The target is a polyketide synthase from Streptomycetaceae, and our sequence may be just one domain of it. The site is a mostly helical surface, where charged side chains lie among hydrophobic ones.

Here is the target: MSTDSLTTLRGELATMSGDEAIVLIEDKVAELAAAVLHTSVDRIDRTSRLDLLGIDSLMFLELSTALHRHLGCDIPTLELMGAAHLPDIAKRALHRIQRPGSPDPTTTVAVPERSEHA

And here is the starting nanobody: QVQLVETGGGLVQAGGSLRLSCVASGGISSFYRMGWFRQAPGKERDFVAGIYKRGGSTYYQDSVKGRFTISRDNAKNTVYLQMNSLKPEDTAVYYCKAEGTVLGSPPEFYEVWGRGTLVTVSS

Predicted complex (target, then binder):
Amino acid sequence: MSTDSLTTLRGELATMSGDEAIVLIEDKVAELAAAVLHTSVDRIDRTSRLDLLGIDSLMFLELSTALHRHLGCDIPTLELMGAAHLPDIAKRALHRIQRPGSPDPTTTVAVPERSEHA
Amino acid sequence: QVQLVETGGGLVQAGGSLRLSCVASGGISSFYRMGWFRQAPGKERDFVAGIYKRGGSTYYQDSVKGRFTISRDNAKNTVYLQMNSLKPEDTAVYYCKAEGTVLGSPPEFYEVWGRGTLVTVSS
């Protein structure tokens, strides 16, 4: 179940240094992005903007859904589209995972997004 | 049906070493990460070490750094945990975990757990 998986992930992150935790989350985000793009994670230029990697609007929605489902973080599609690169997304994701419910710096007026029933 | 089988557990004196193996078998999609967790009696399952298929990135719980080494043979879908300088507090059932994907629209991500192997470290 995704709840047990999220508990495991949070426990895993709690046993690491902050530097290692951010690298782990970036690796997980890269795997999700590669899966959305139907490509190998090796082919992801992590310094490139996600739209330049070929992620379109539907794929950003898929990525947002995957981040919620597998990392337990709610990053709106518009925020993902505006992110600089994968490391930026990883920092945003880790912040939400470690502080569920905390205000995010990007919480100014956001359009509510339809979410898949989990 | 993917199955993970751990081997290599046993009884060892403090300061000793053991090598755990985990073999993945069955109708396997692509695993992108494998790792080890452990559960001591009366405690929650705790992360030990993980390794990514590509690039070989490794991650360790702070308490095992420098003592444990995770490695992987991708051709055999096998992950190893070399445990050196064992301490009584390392006593636990050690579980292998694999994380994989099934491509689709949207893609699906899943976890598989092994049944565990007991490690007992006597003082």

Numbering is sequential along each chain, with no antibody scheme. Every structure and binding effect here is computed, and none is measured in a laboratory.

The starting design is our current lead, and we open with Y32K+R54N+E111S. Predicted affinity falls. In CDR2, position 54 trades its salt bridge with target D42 for a hydrogen bond and leaves target V41. In CDR3, position 111 leaves target S5, while the new CDR1 lysine still rests on target E31. The lost bridge may matter, but the edits cannot be separated.

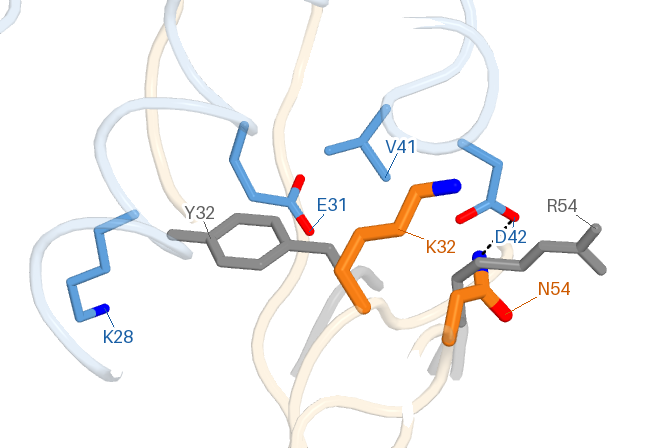
R54N and Y32K near target E31, V41 and D42, with old side chains gray, new ones orange and target residues blue. Here and below, any dashes link polar atoms that lie close in one sampled model; the description keeps to bonds found in a majority of the models.

Trial two sets R33N, in CDR1, against the current lead, and the prediction strongly favors the lead. Arginine forms a salt bridge with target E12; with short, neutral asparagine, the nanobody cannot be placed reliably. That suggests this position needs reach and positive charge.

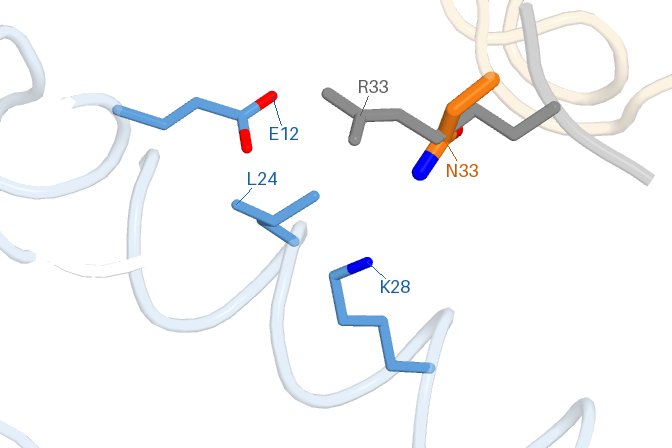
R33N with target E12, L24 and K28.

What F109I produces, in CDR3, is essentially unaltered predicted binding. Isoleucine gives up target A35 but keeps L32 and H70, adding a backbone hydrogen bond to the latter. An aromatic ring seems dispensable here, though we keep the phenylalanine.

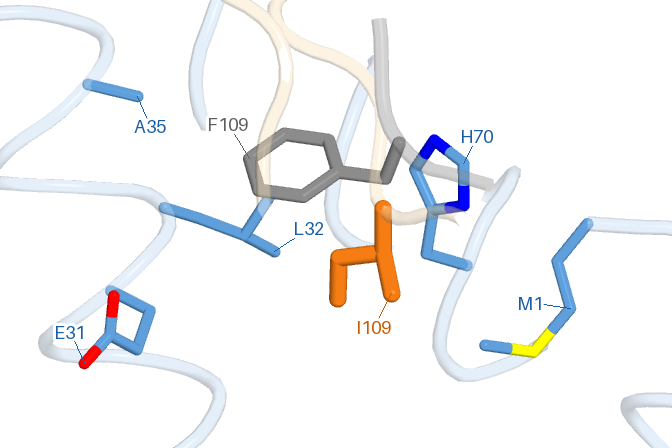
F109I with target L32, A35 and H70.

Predicted affinity after Y59M+G104N+F109Y drops sharply. No dependable complex emerges. In the lead, CDR2's Y59 lies against target V23 and L24 and hydrogen-bonds to D27, a bond methionine cannot readily replace. Still, the added bulk at binder 104 or the hydroxyl at 109 could also contribute.

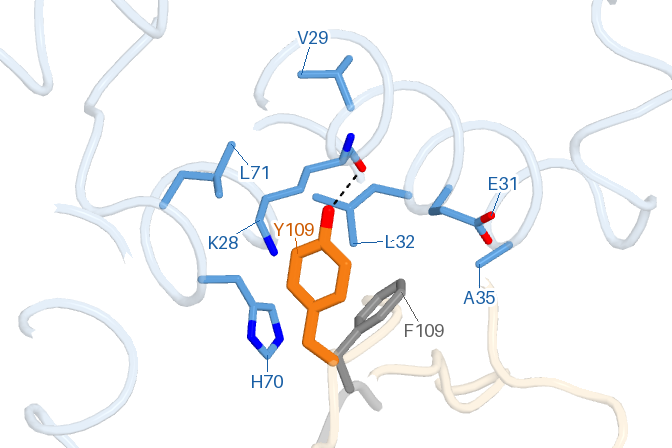
F109Y with target L32, A35, H70 and L71.

Next, Y52L+Y59W+G104E meets the current lead, and the computed advantage goes heavily to the lead. This removes both CDR2 tyrosines facing target L24 and D27, and replaces a flexible CDR3 glycine that only grazes target H38. Without a credible pose, we cannot say which matters.

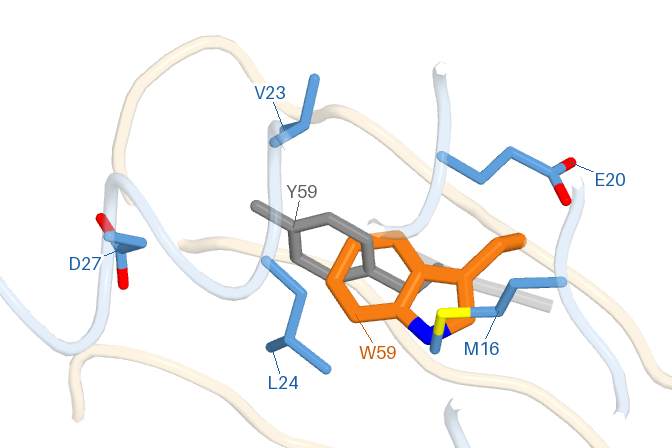
Y59W with target V23, L24 and D27.

What Y32E+E99R+L103V produces is much weaker predicted binding. The placement is again uncertain, but the lead's contacts suggest repulsion: the edits put an acid beside target E31, and a base where CDR3's E99 pairs with target K28. Binder L103 has only glancing contacts to lose.

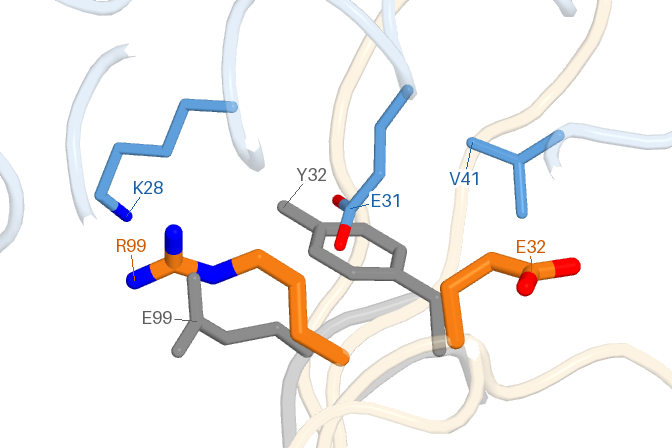
Y32E and E99R with target K28 and E31.

After Y52H+G104K+P107E, modelled affinity is greatly reduced. There is no trustworthy pose to inspect. In the lead, CDR3's P107 sits on target A35 and V36, a hydrophobic patch that plausibly suits glutamate poorly, though the other edits may share responsibility.

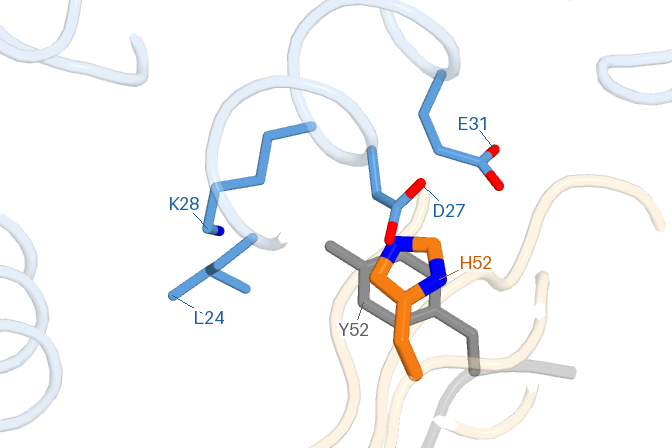
Y52H with target L24, D27, K28 and E31.

Now compare Y32F+Y52N+S105T with the current lead: the predicted advantage goes to the variant. Phenylalanine keeps the contact with target E31. Asparagine replaces the ring's packing on target L24 and D27 with a hydrogen bond to D27, a natural partner for an amide. In CDR3, threonine rests against target E62, where serine made a hydrogen bond. No edit earns individual credit, and all three go forward as the current lead.

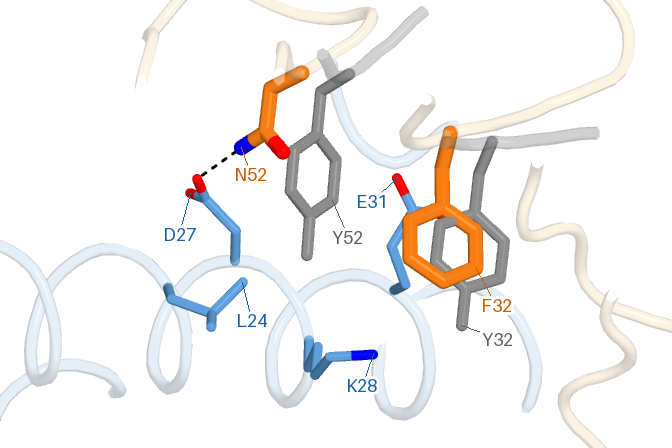
Y52N and Y32F with target L24, D27, K28 and E31.

What T105E+F109L+E111N produces is weaker computed binding. The new glutamate sits against target E62, where like charges probably repel. Leucine keeps most of the phenylalanine's contacts but loses target E31, and asparagine drops the hydrogen bond that binder E111 now makes to target S5.

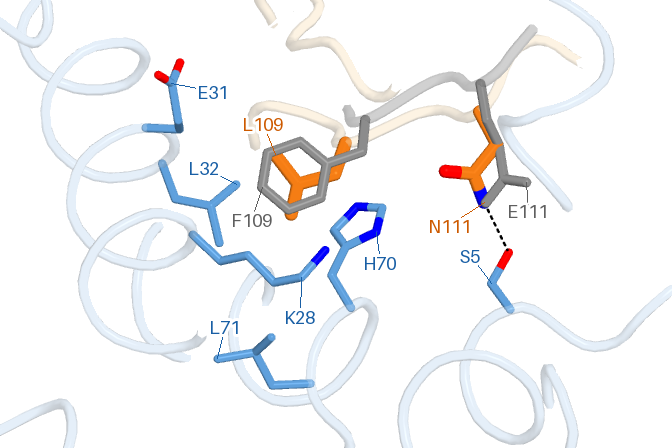
F109L and E111N with target S5, E31, L32 and H70.

Predicted affinity after R54E+P106T+E111T falls steeply. In this lead, binder R54 forms a salt bridge with target D27; glutamate loses it and faces the like charge of target D42. CDR3 position 106 also lifts off target E62 and T65, and 111 leaves target S5. The loss may be spread across these changes.

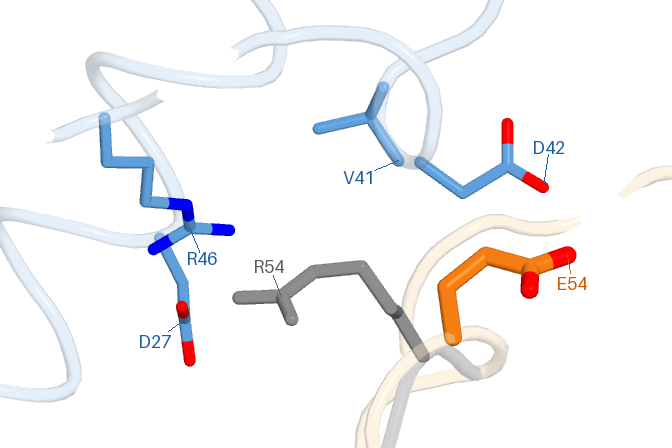
R54E with target D27, D42 and R46.

Between R33K+K97L+P107W and the current lead, the prediction prefers the lead. Lysine at 33 preserves the salt bridge to target E12, but leucine removes the one that CDR3's K97 makes to the same residue. Tryptophan keeps target V36 and gains a backbone hydrogen bond to H70, while losing A35 and A66.

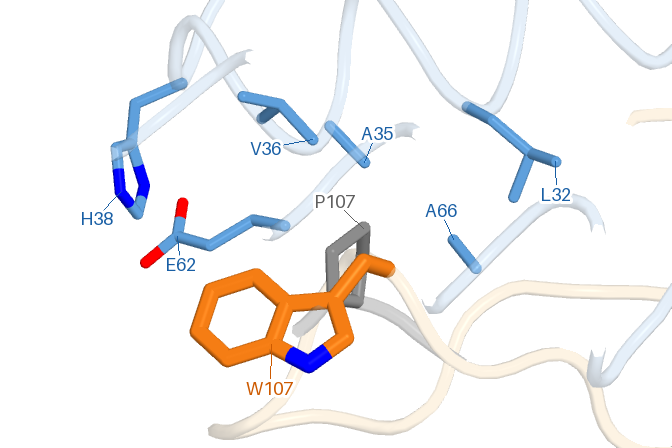
P107W with target A35, V36 and A66.

What E108K produces is about the same predicted binding. Yet this CDR3 edit turns a salt bridge with target R69 into a like-charge encounter and loses contact with target H70. The contacts don't explain the tie; perhaps solvent screens these charges. We keep the glutamate.

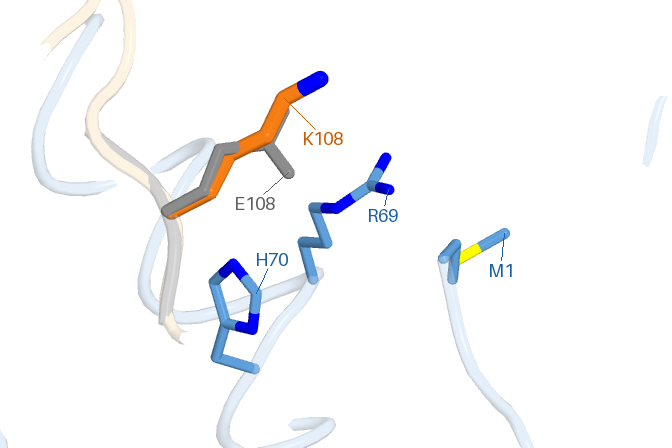
E108K with target R69 and H70.

Following R54K+L103W+E111R, computed affinity is much lower. Lysine bridges to target D42 instead of D27 and leaves V41. Tryptophan extends from target A35 onto H38 and T39, and arginine retains the hydrogen bond to target S5. These reasonable-looking contacts hardly account for so large a loss.

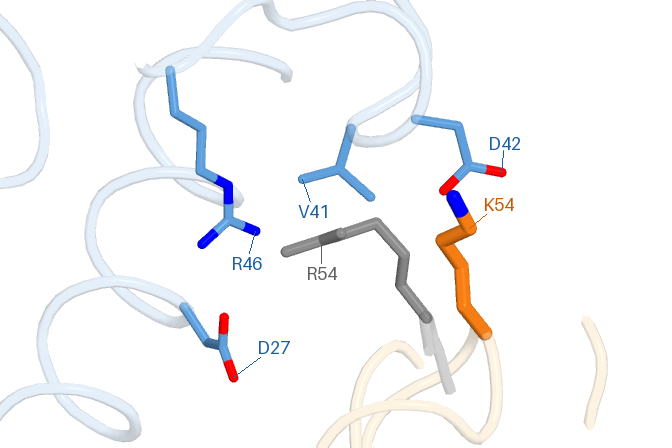
R54K with target D27, V41, D42 and R46.

Take P107W alone against the current lead, and the lead is far ahead in predicted binding. Tryptophan holds only target A35, losing V36 and A66, while binder L103, T105 and F109 each shed packing. Compact, rigid proline probably helps seat the whole loop. Why the same edit costs less alongside R33K+K97L is unclear.

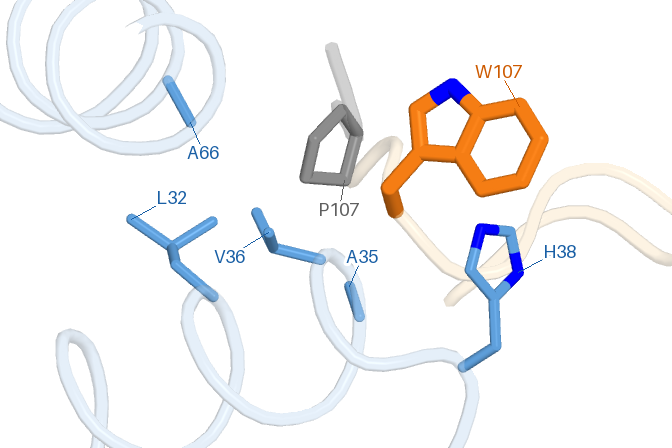
P107W with target A35, V36 and A66.

What Y59R produces is weaker modelled binding. Tyrosine spans target M16, E20, V23 and L24 and hydrogen-bonds to D27, whereas arginine touches only M16. Despite the nearby acids, this spot seems to prefer a ring with a hydroxyl, consistent with the earlier methionine and tryptophan variants.

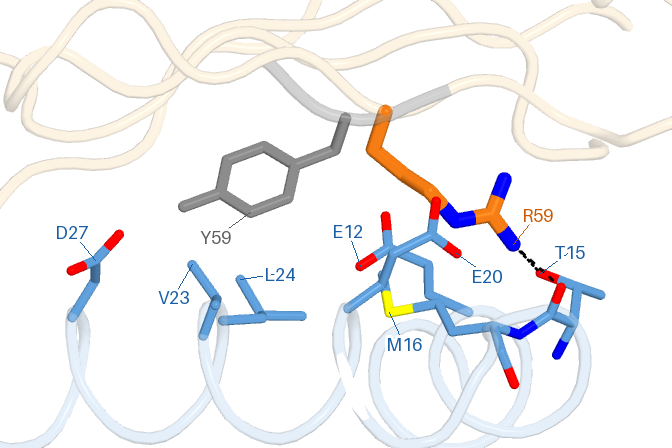
Y59R with target M16, E20, V23, L24 and D27.

Predicted affinity after R33L+E99D+F109L is sharply reduced. The pose is unresolved. Leucine at 33 cannot pair with target E12, echoing R33N, and the shorter aspartate may struggle to reach target K28. The leucine at 109 is not tested separately.

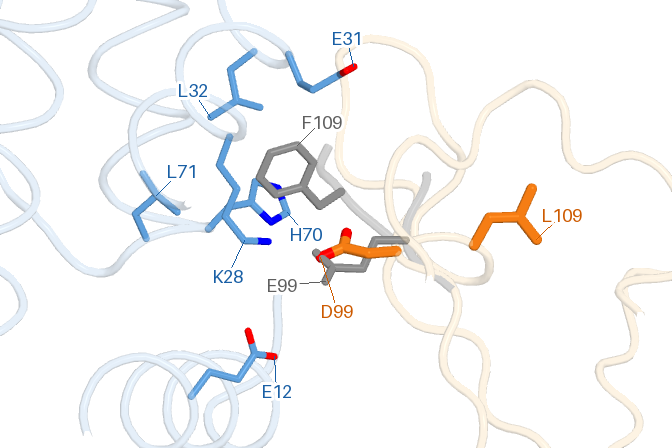
F109L and E99D laid onto the lead's pose, with target K28, L32 and H70.

Set K97R against the current lead, and the computed advantage goes to the variant. Both side chains form a salt bridge with target E12, so the contacts alone don't explain the gain. Arginine's broad guanidinium group may engage the carboxylate better. This edit is kept.

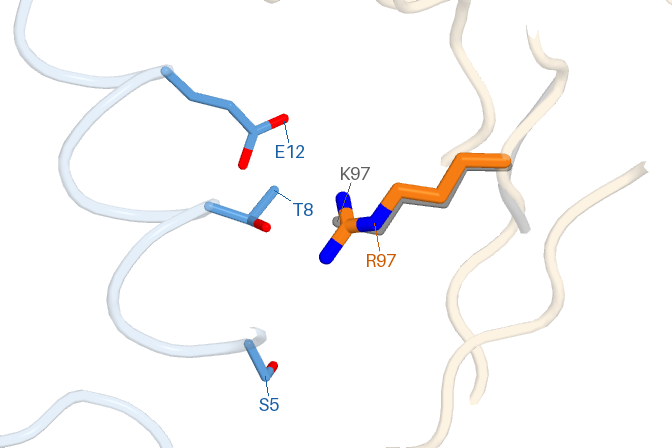
K97R with target S5, T8 and E12.

The best design overall thus carries Y32F+Y52N+K97R+S105T. It is predicted to bind far better than the start, with moderate confidence in the interface.

Its sequence is: QVQLVETGGGLVQAGGSLRLSCVASGGISSFFRMGWFRQAPGKERDFVAGINKRGGSTYYQDSVKGRFTISRDNAKNTVYLQMNSLKPEDTAVYYCRAEGTVLGTPPEFYEVWGRGTLVTVSS

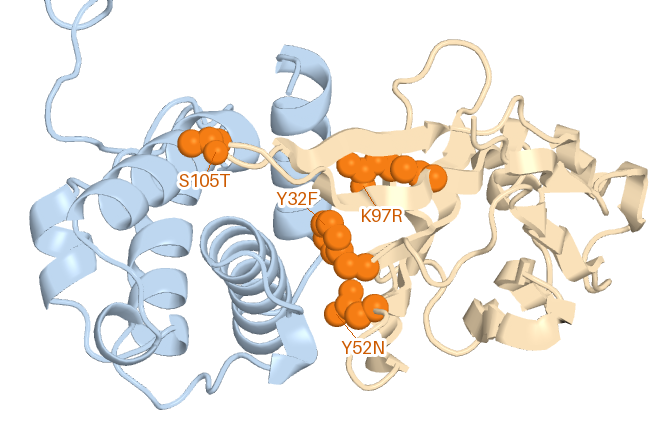
The final complex, target pale blue and binder pale orange, with side chains changed from the start as orange spheres.

So what does this target want? The predictions favor positive charges at binder 33 and 97, best supplied here by arginines, around target E12. They favor tyrosine at 59 over target V23, and compact proline at 107 on target A35, V36 and A66. Binder 109 takes a hydrophobic side chain against target L32 and H70, with isoleucine doing about as well as phenylalanine in the starting design.

Support is less direct for glutamate at 99, paired with target K28, and for the jointly introduced F32, N52 and T105, facing target E31, D27 and E62. Arginine at 54 is never bettered, although its salt bridge is absent from the final model, and the charge at 108 seems to matter little.

The predictions argue against a neutral residue at 33, arginine at 59 and tryptophan at 107. More tentatively, they discourage replacing G104, or putting acids at binder 32, 54 or 105, where they would face the target's own.